# Mutating a minibinder against a Rieske-type ferredoxin

The target was a putative Rieske-type ferredoxin from Methanosarcinales. Its binding site comprised a short, largely hydrophobic helix and neighbouring loops and strands. All structures and binding outcomes here were computed predictions, not measurements.

Target sequence: MAEYTELCSTEDVPEGEMRSFTTGNNEILVVNLKGEFYALDAICNHMGGKLVKGRLKDNLVICPVHRCRYDVTSGKVKRGAGFLVESFSGKCGDQKAYEVKVEDGKVYVKI

Starting binder sequence: GEFAEEVASMPPPYTELGIMEYELMVFRIYARVRRRRGLPVPPSHLDAHREFAERYLAARRAA

Here is the predicted structure of the unmutated complex.
Amino acid sequence: MAEYTELCSTEDVPEGEMRSFTTGNNEILVVNLKGEFYALDAICNHMGGKLVKGRLKDNLVICPVHRCRYDVTSGKVKRGAGFLVESFSGKCGDQKAYEVKVEDGKVYVKI
Amino acid sequence: GEFAEEVASMPPPYTELGIMEYELMVFRIYARVRRRRGLPVPPSHLDAHREFAERYLAARRAA
Repeated sequence: MAEYTELCSTEDVPEGEMRSFTTGNNEILVVNLKGEFYALDAICNHMGGKLVKGRLKDNLVICPVHRCRYDVTSGKVKRGAGFLVESFSGKCGDQKAYEVKVEDGKVYVKI
Repeated sequence: GEFAEEVASMPPPYTELGIMEYELMVFRIYARVRRRRGLPVPPSHLDAHREFAERYLAARRAA
């Protein structure tokens, strides 16, 4: 059964920023957008880039390796790796998104 | 693998031209890894590379 796991405090992820946290065998990216917290797998599904080292623009996290762009609210891929890169390496898939709960200044994810 | 690790070690590009240059560099790494393994680069991948290189050169001239 999936259960909520505490990852951090809300203060650990300032507004407009993102941080990664490890729990068990999962590395999870936590994103703070205007006071709302979202969580995705921290490792890009395309080529294994660490999303925390990329960029956050609006609701999109941009992988530093091939610039796949994922909607942080859903994990859905919004822009692929580009014409040339996709021609030989394949398309980016959706990133796994986690249910998030914020209680008493702590961020929990359901794994 | 070797390909993913080498690509991940490169600094991220910041401009649209830089993003195009980045894709070309990724292709070079891809082709090098295949050569080391004795594998040809498929003709369709070479065609895509050629088409993209023309787009890049055009974009560079317009900048």

In the three-helix starting binder, helices 2 and 3 lay against target F83, L84 and F88, while helix 1 and the following loop reached target M47, R55, V65, H66 and R67. Each trial mutated the current lead, meaning the best design so far, and was compared with it.

## 1. F3L and F52H

With F3L and F52H, the binder's predicted hold on the target loosened. Binder F3 had rested against target M47 and F88, and binder F52 against target F83 and L84. The variant could not be placed reliably, but a smaller leucine and a more polar histidine may have covered these hydrophobic residues less well.

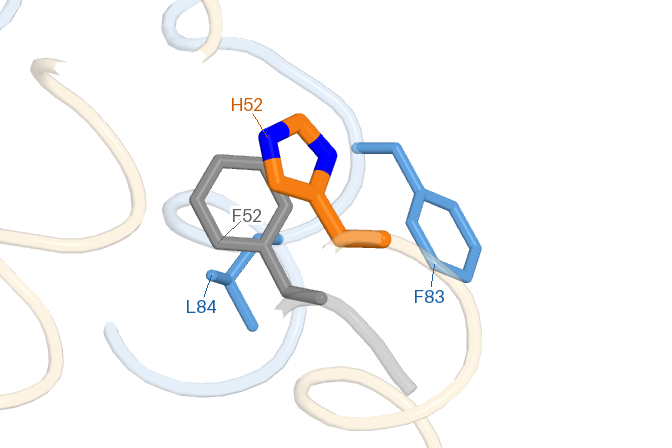
Binder F52H beside target F83 and L84, with the old side chain gray, the new one orange and target residues blue. Only one of the repeated predictions is pictured each time, with dashes for its possible hydrogen bonds; the text counts only contacts that most of the models share.

## 2. E23S and F27Y

E23S with F27Y greatly weakened predicted affinity. Binder E23, in helix 2, had hydrogen-bonded to the backbone of target L84 and V85, and binder F27 had contacted target L84 and F88. No dependable pose emerged. Serine was plausibly too short for those bonds, although tyrosine's added hydroxyl could also have contributed.

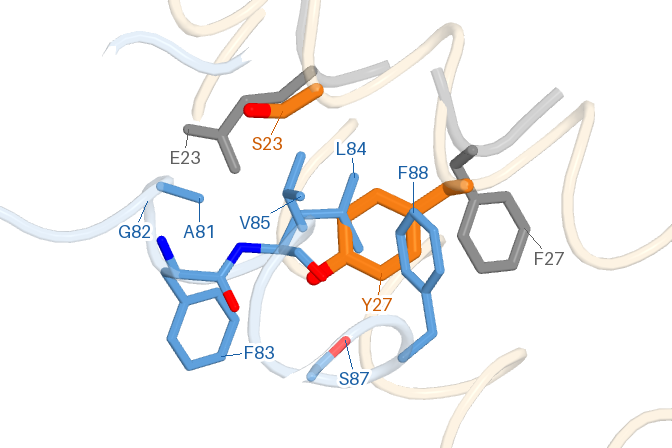
Binder E23S and F27Y, overlaid on the earlier pose, near target L84, V85 and F88.

## 3. L24V and A48V

L24V and A48V made for a worse predicted binder. Binder L24, in helix 2, had only grazed target L84, and binder A48, in helix 3, had lightly brushed target F83, L84 and S87. These marginal contacts did not explain the loss, and the variant's placement was uncertain. Valine's low helix propensity was one possible cause.

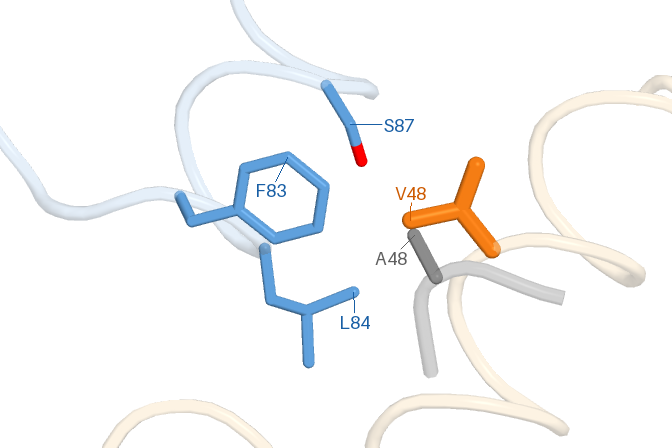
Binder A48V near target F83, L84 and S87.

## 4. P13E and E23I

For P13E and E23I, the predicted outcome was a large loss of affinity. The backbone of binder loop residue P13 had hydrogen-bonded to target R67. The new contacts could not be established, but removing proline may have loosened the loop, and isoleucine's side chain could not replace glutamate's hydrogen bonds.

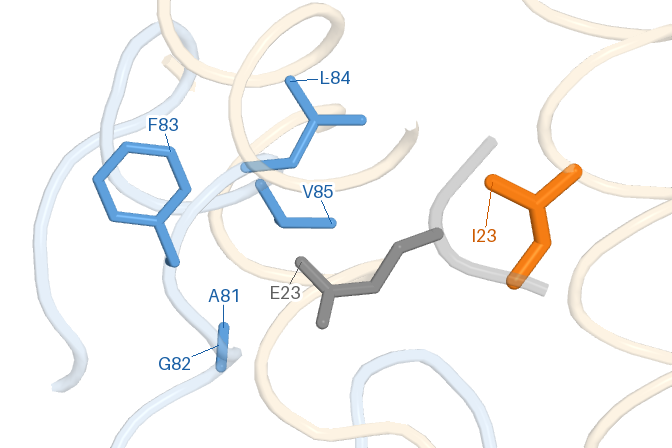
Binder E23I, overlaid on the earlier pose, beside target A81 through V85.

## 5. V7A and I19D

With V7A and I19D, the modelled hold tightened greatly. Binder I19, in helix 2, had simply leaned on target R67, whereas D19 formed salt bridges with target R67, R69 and R79. In the binder loop, P12 gained a backbone hydrogen bond to target R67, and Y14 gained contact with target I62 and R67.

In helix 1, binder A7 gave up valine's contacts with target V65 and H66, and binder F3 left target M47. Placing a negative charge among the arginines therefore seemed the likelier source of the gain, although neither mutation was tested alone. Both were carried forward in the current lead.

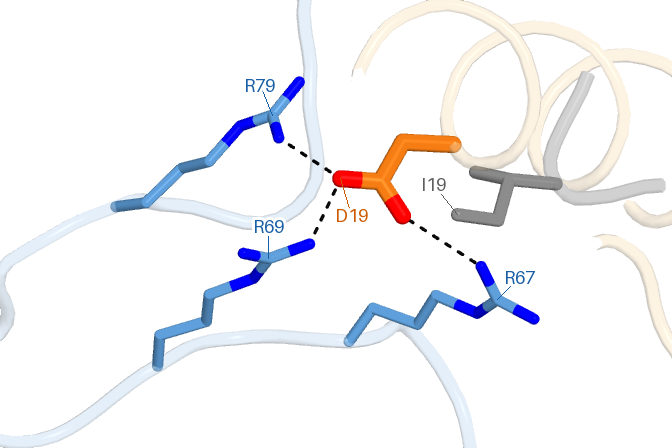
Binder I19D with target R67, R69 and R79.

## 6. Y14K and E23P

Y14K with E23P sharply reduced predicted affinity. Binder Y14 had lain against target R55, I62 and R67, while binder E23 had bonded to the backbone of target F83, L84 and V85. The variant had no reliable pose. Lysine may have been repelled by the arginines, and proline, besides removing the carboxylate, may have distorted helix 2.

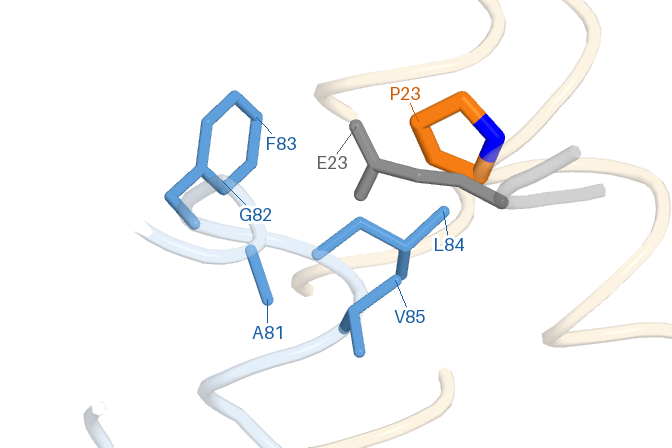
Binder E23P beside target A81 through V85.

## 7. P13L and D19K

P13L and D19K made for a much worse binder in the prediction. The salt bridges of binder D19 disappeared, and K19 sat near the like charge of target R79, suggesting repulsion. Binder L13 contacted target R67, but its backbone hydrogen bond shifted to target R69, and binder P12 and Y14 lost their contacts with target R67. A new salt bridge from binder E16 to target R79 apparently failed to compensate.

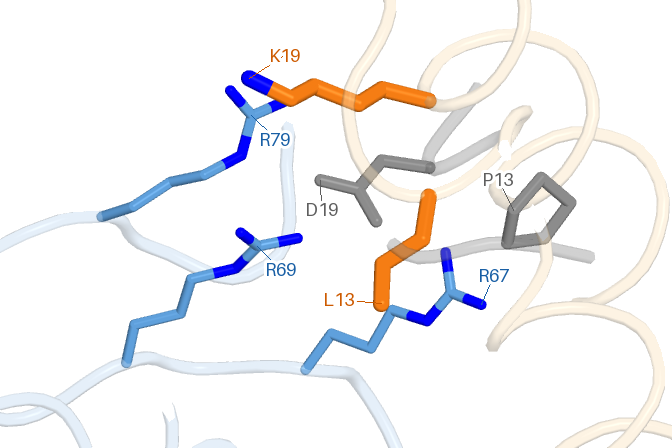
Binder D19K and P13L with target R67, R69 and R79.

## 8. L24V and Y30F

For L24V and Y30F, the computed result was a large drop in affinity. Binder Y30, in helix 2, had rested on target F88, and the variant could not be positioned with confidence. The contacts offered no clear explanation, since phenylalanine kept the ring and binder L24 was peripheral. L24V had also appeared in trial 3, but neither trial isolated it.

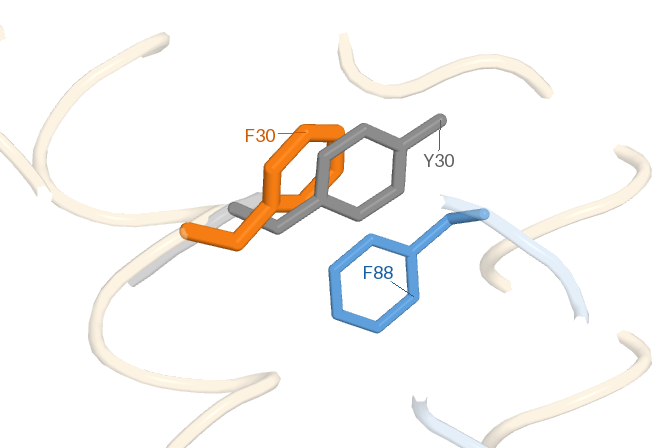
Binder Y30F beside target F88.

## 9. E23S and F52N

With E23S and F52N, the predicted hold loosened greatly. Binder S23 only skimmed target A81, L84 and V85, without glutamate's hydrogen bonds, and binder Y22 lost contact with target H66. Binder N52 still met target F83 and L84, although a small polar amide probably suited them less than an aromatic ring.

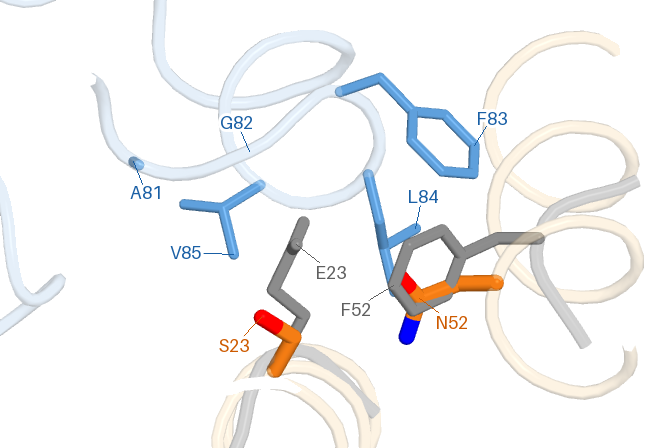
Binder E23S and F52N near target A81 through V85.

## 10. Y22M and E23V

Y22M with E23V severely weakened expected affinity. Binder Y22, in helix 2, had hydrogen-bonded to the backbone of target P64 and V65 while lying against target V65, H66 and R67. The new arrangement was uncertain, but both replacements lacked the polar groups that had presumably anchored this helix to the target backbone.

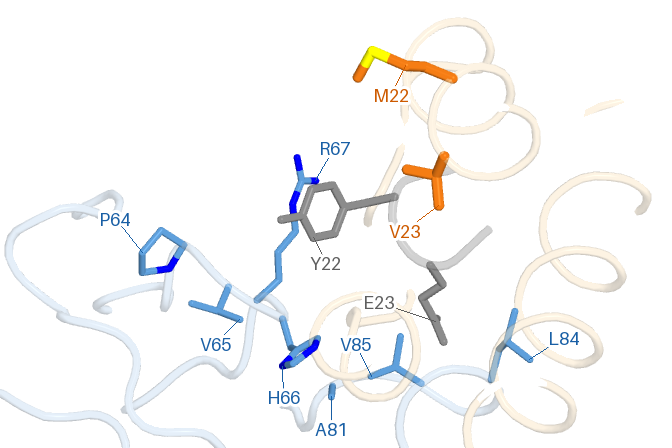
Binder Y22M and E23V, overlaid on the earlier pose, near target P64 through R67, L84 and V85.

## 11. E23R and V26R

E23R and V26R made for a far poorer predicted binder. Binder V26, in helix 2, had nestled among target H66, V85 and F88. No trustworthy pose was obtained. Arginine was probably too large and polar for that space, and at binder position 23 it replaced a hydrogen-bond acceptor with a positively charged donor.

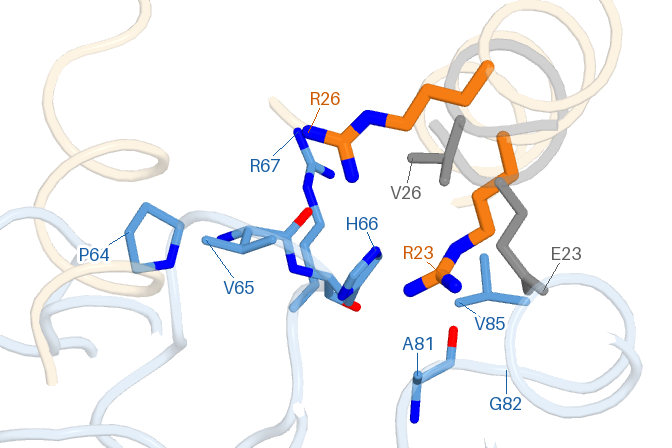
Binder E23R and V26R, overlaid on the earlier pose, near target H66, G82 and V85.

## 12. F27N and E51D

For F27N and E51D, the prediction was a large loss of affinity. Binder N27 still touched target L84 and F88, but the shorter D51, in binder helix 3, no longer held contact with target F83. Binder Y22 and V26 also lost contact with target H66, and V26 with target F88. Thinner hydrophobic coverage was a plausible cause.

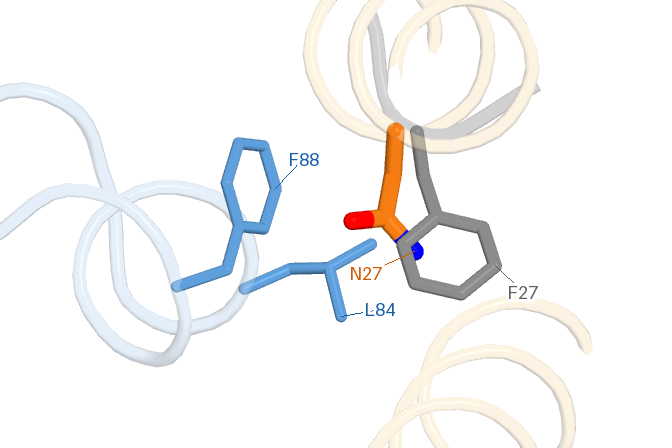
Binder F27N beside target L84 and F88.

## 13. Y14F and E23A

With Y14F and E23A, the computed hold became much looser. Binder F14 merely brushed target R67, and binder A23 grazed target L84 and V85 without hydrogen bonding. Binder P12 and P13 lost their backbone bonds to target R67, although binder T15 gained one. Both the loop and helix 2 thus appeared less well anchored.

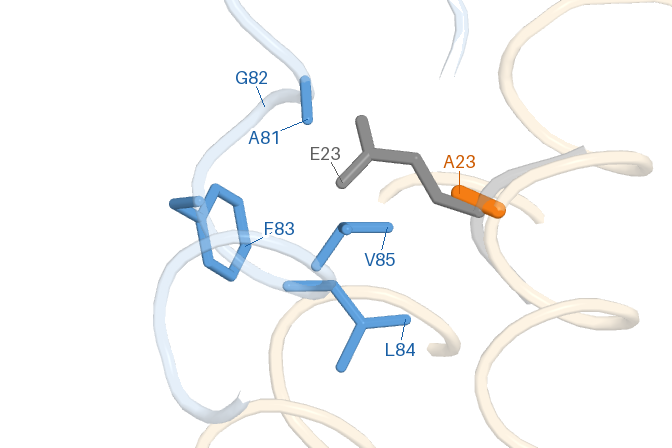
Binder E23A beside target A81 through V85.

## 14. Y14W and H45N

Y14W with H45N greatly lowered predicted affinity. Binder N45, in helix 3, preserved histidine's hydrogen bond to the target S87 backbone and its contact with target F88. Binder W14 retained only target R55, and binder P12 and P13 lost their bonds to target R67. The bulkier ring may have displaced the loop, though a cost from H45N could not be excluded.

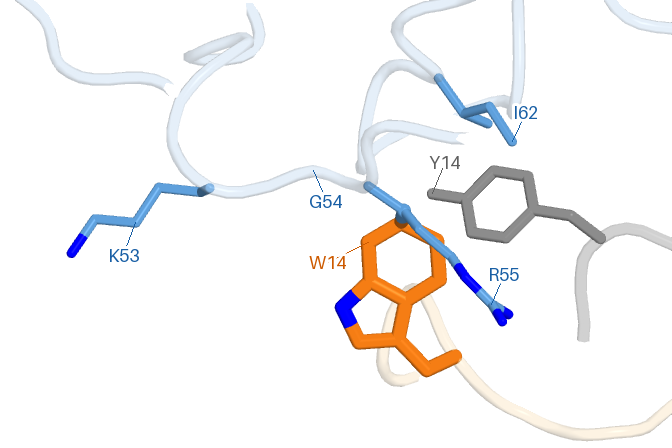
Binder Y14W, with the old binder overlaid on the new pose, near target K53, G54, R55 and I62.

## 15. A48L and F52E

A48L and F52E made for a much weaker binder in the model. Both helix 3 positions had faced target F83 and L84, with binder A48 making only faint contact. The variant's pose remained unresolved. Leucine may have crowded the interface, while glutamate would have brought a charge against a nonpolar surface.

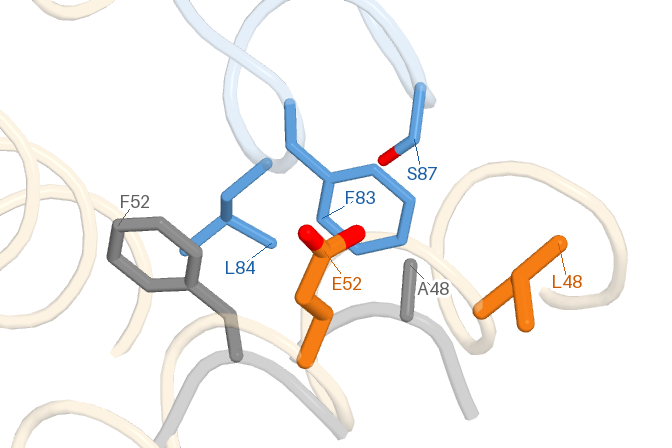
Binder A48L and F52E, overlaid on the earlier pose, near target F83, L84 and S87.

## 16. D19Y and R55T

For D19Y and R55T, the expected outcome was a steep fall in affinity. Binder Y19 touched target R67 and hydrogen-bonded to target R69, but the neutral ring could not keep aspartate's salt bridges. Binder T55, in helix 3, lost arginine's contact with target F83, and the binder loop lost its backbone bonds to target R67. Binder E16 again paired with target R79, apparently an inadequate substitute.

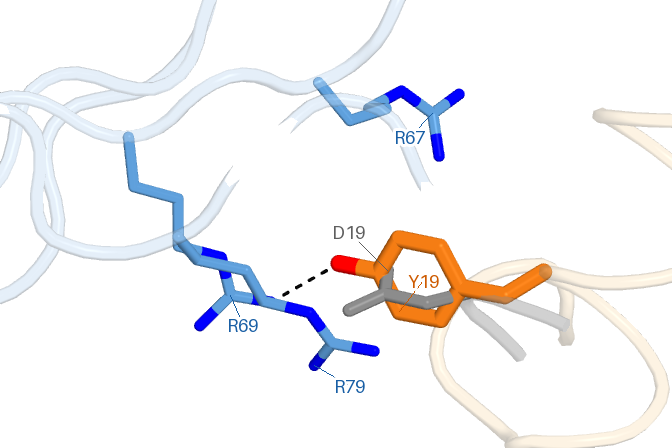
Binder D19Y with target R67, R69 and R79.

## 17. F27W and V33S

With F27W and V33S, the predicted hold tightened. Binder W27 contacted target L84 and F88, as phenylalanine had, while position 33, further along binder helix 2, made no persistent target contact before or after. The larger ring may have covered the hydrophobic patch more fully, but the unchanged contact partners did not establish this, and neither mutation was isolated. Both were kept.

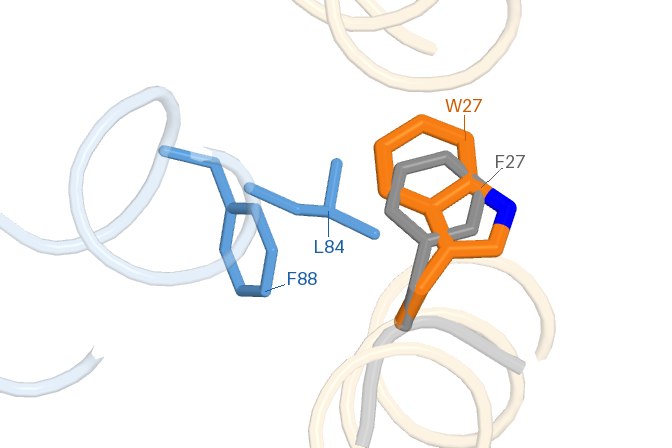
Binder F27W beside target L84 and F88.

## The best design

The best design overall came from trial 17 and carried V7A, I19D, F27W and V33S. It was predicted to bind far better than the starting design, and its interface was modelled with confidence.

Final binder sequence: GEFAEEAASMPPPYTELGDMEYELMVWRIYARSRRRRGLPVPPSHLDAHREFAERYLAARRAA

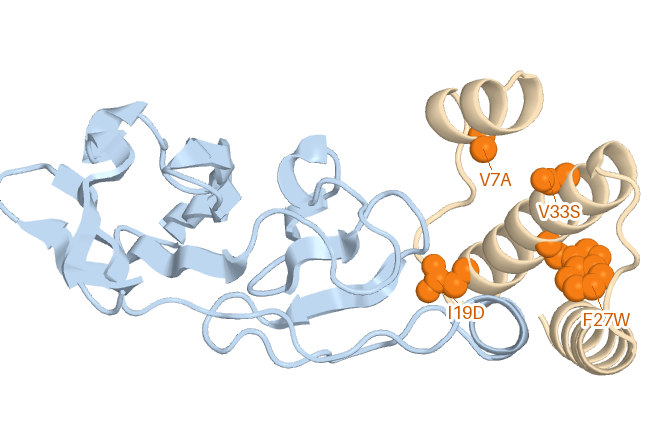
The whole final complex, with the target pale blue, the binder pale orange and side chains that differ from the start as orange spheres.

## What the target wants from a binder

Because mutations came in pairs, preferences at single positions remained inferences. The predictions favored acidic side chains at distinct sites on binder helix 2: aspartate at 19, facing target R67, R69 and R79, and glutamate at 23, reaching the backbone of target F83, L84 and V85. The latter residues begin a helix, where free backbone amides typically suit a carboxylate. Every variant that replaced binder E23 was predicted to bind far worse.

Around these anchors, the predictions favored covering the target's hydrophobic helix with a compact V26 and aromatic W27, Y30 and F52 on the binder, supported by H45 and the long E51 and R55 side chains. They also favored keeping binder Y22 against the target P64–R67 loop, and binder P12, P13 and Y14 beside target R67.

The changes to avoid, as predicted, were removing or reversing the charge at binder 19 or 23, placing polar side chains at 26, 27 or 52, replacing P13, Y14 or Y22, and possibly introducing valine at 24 or enlarging A48.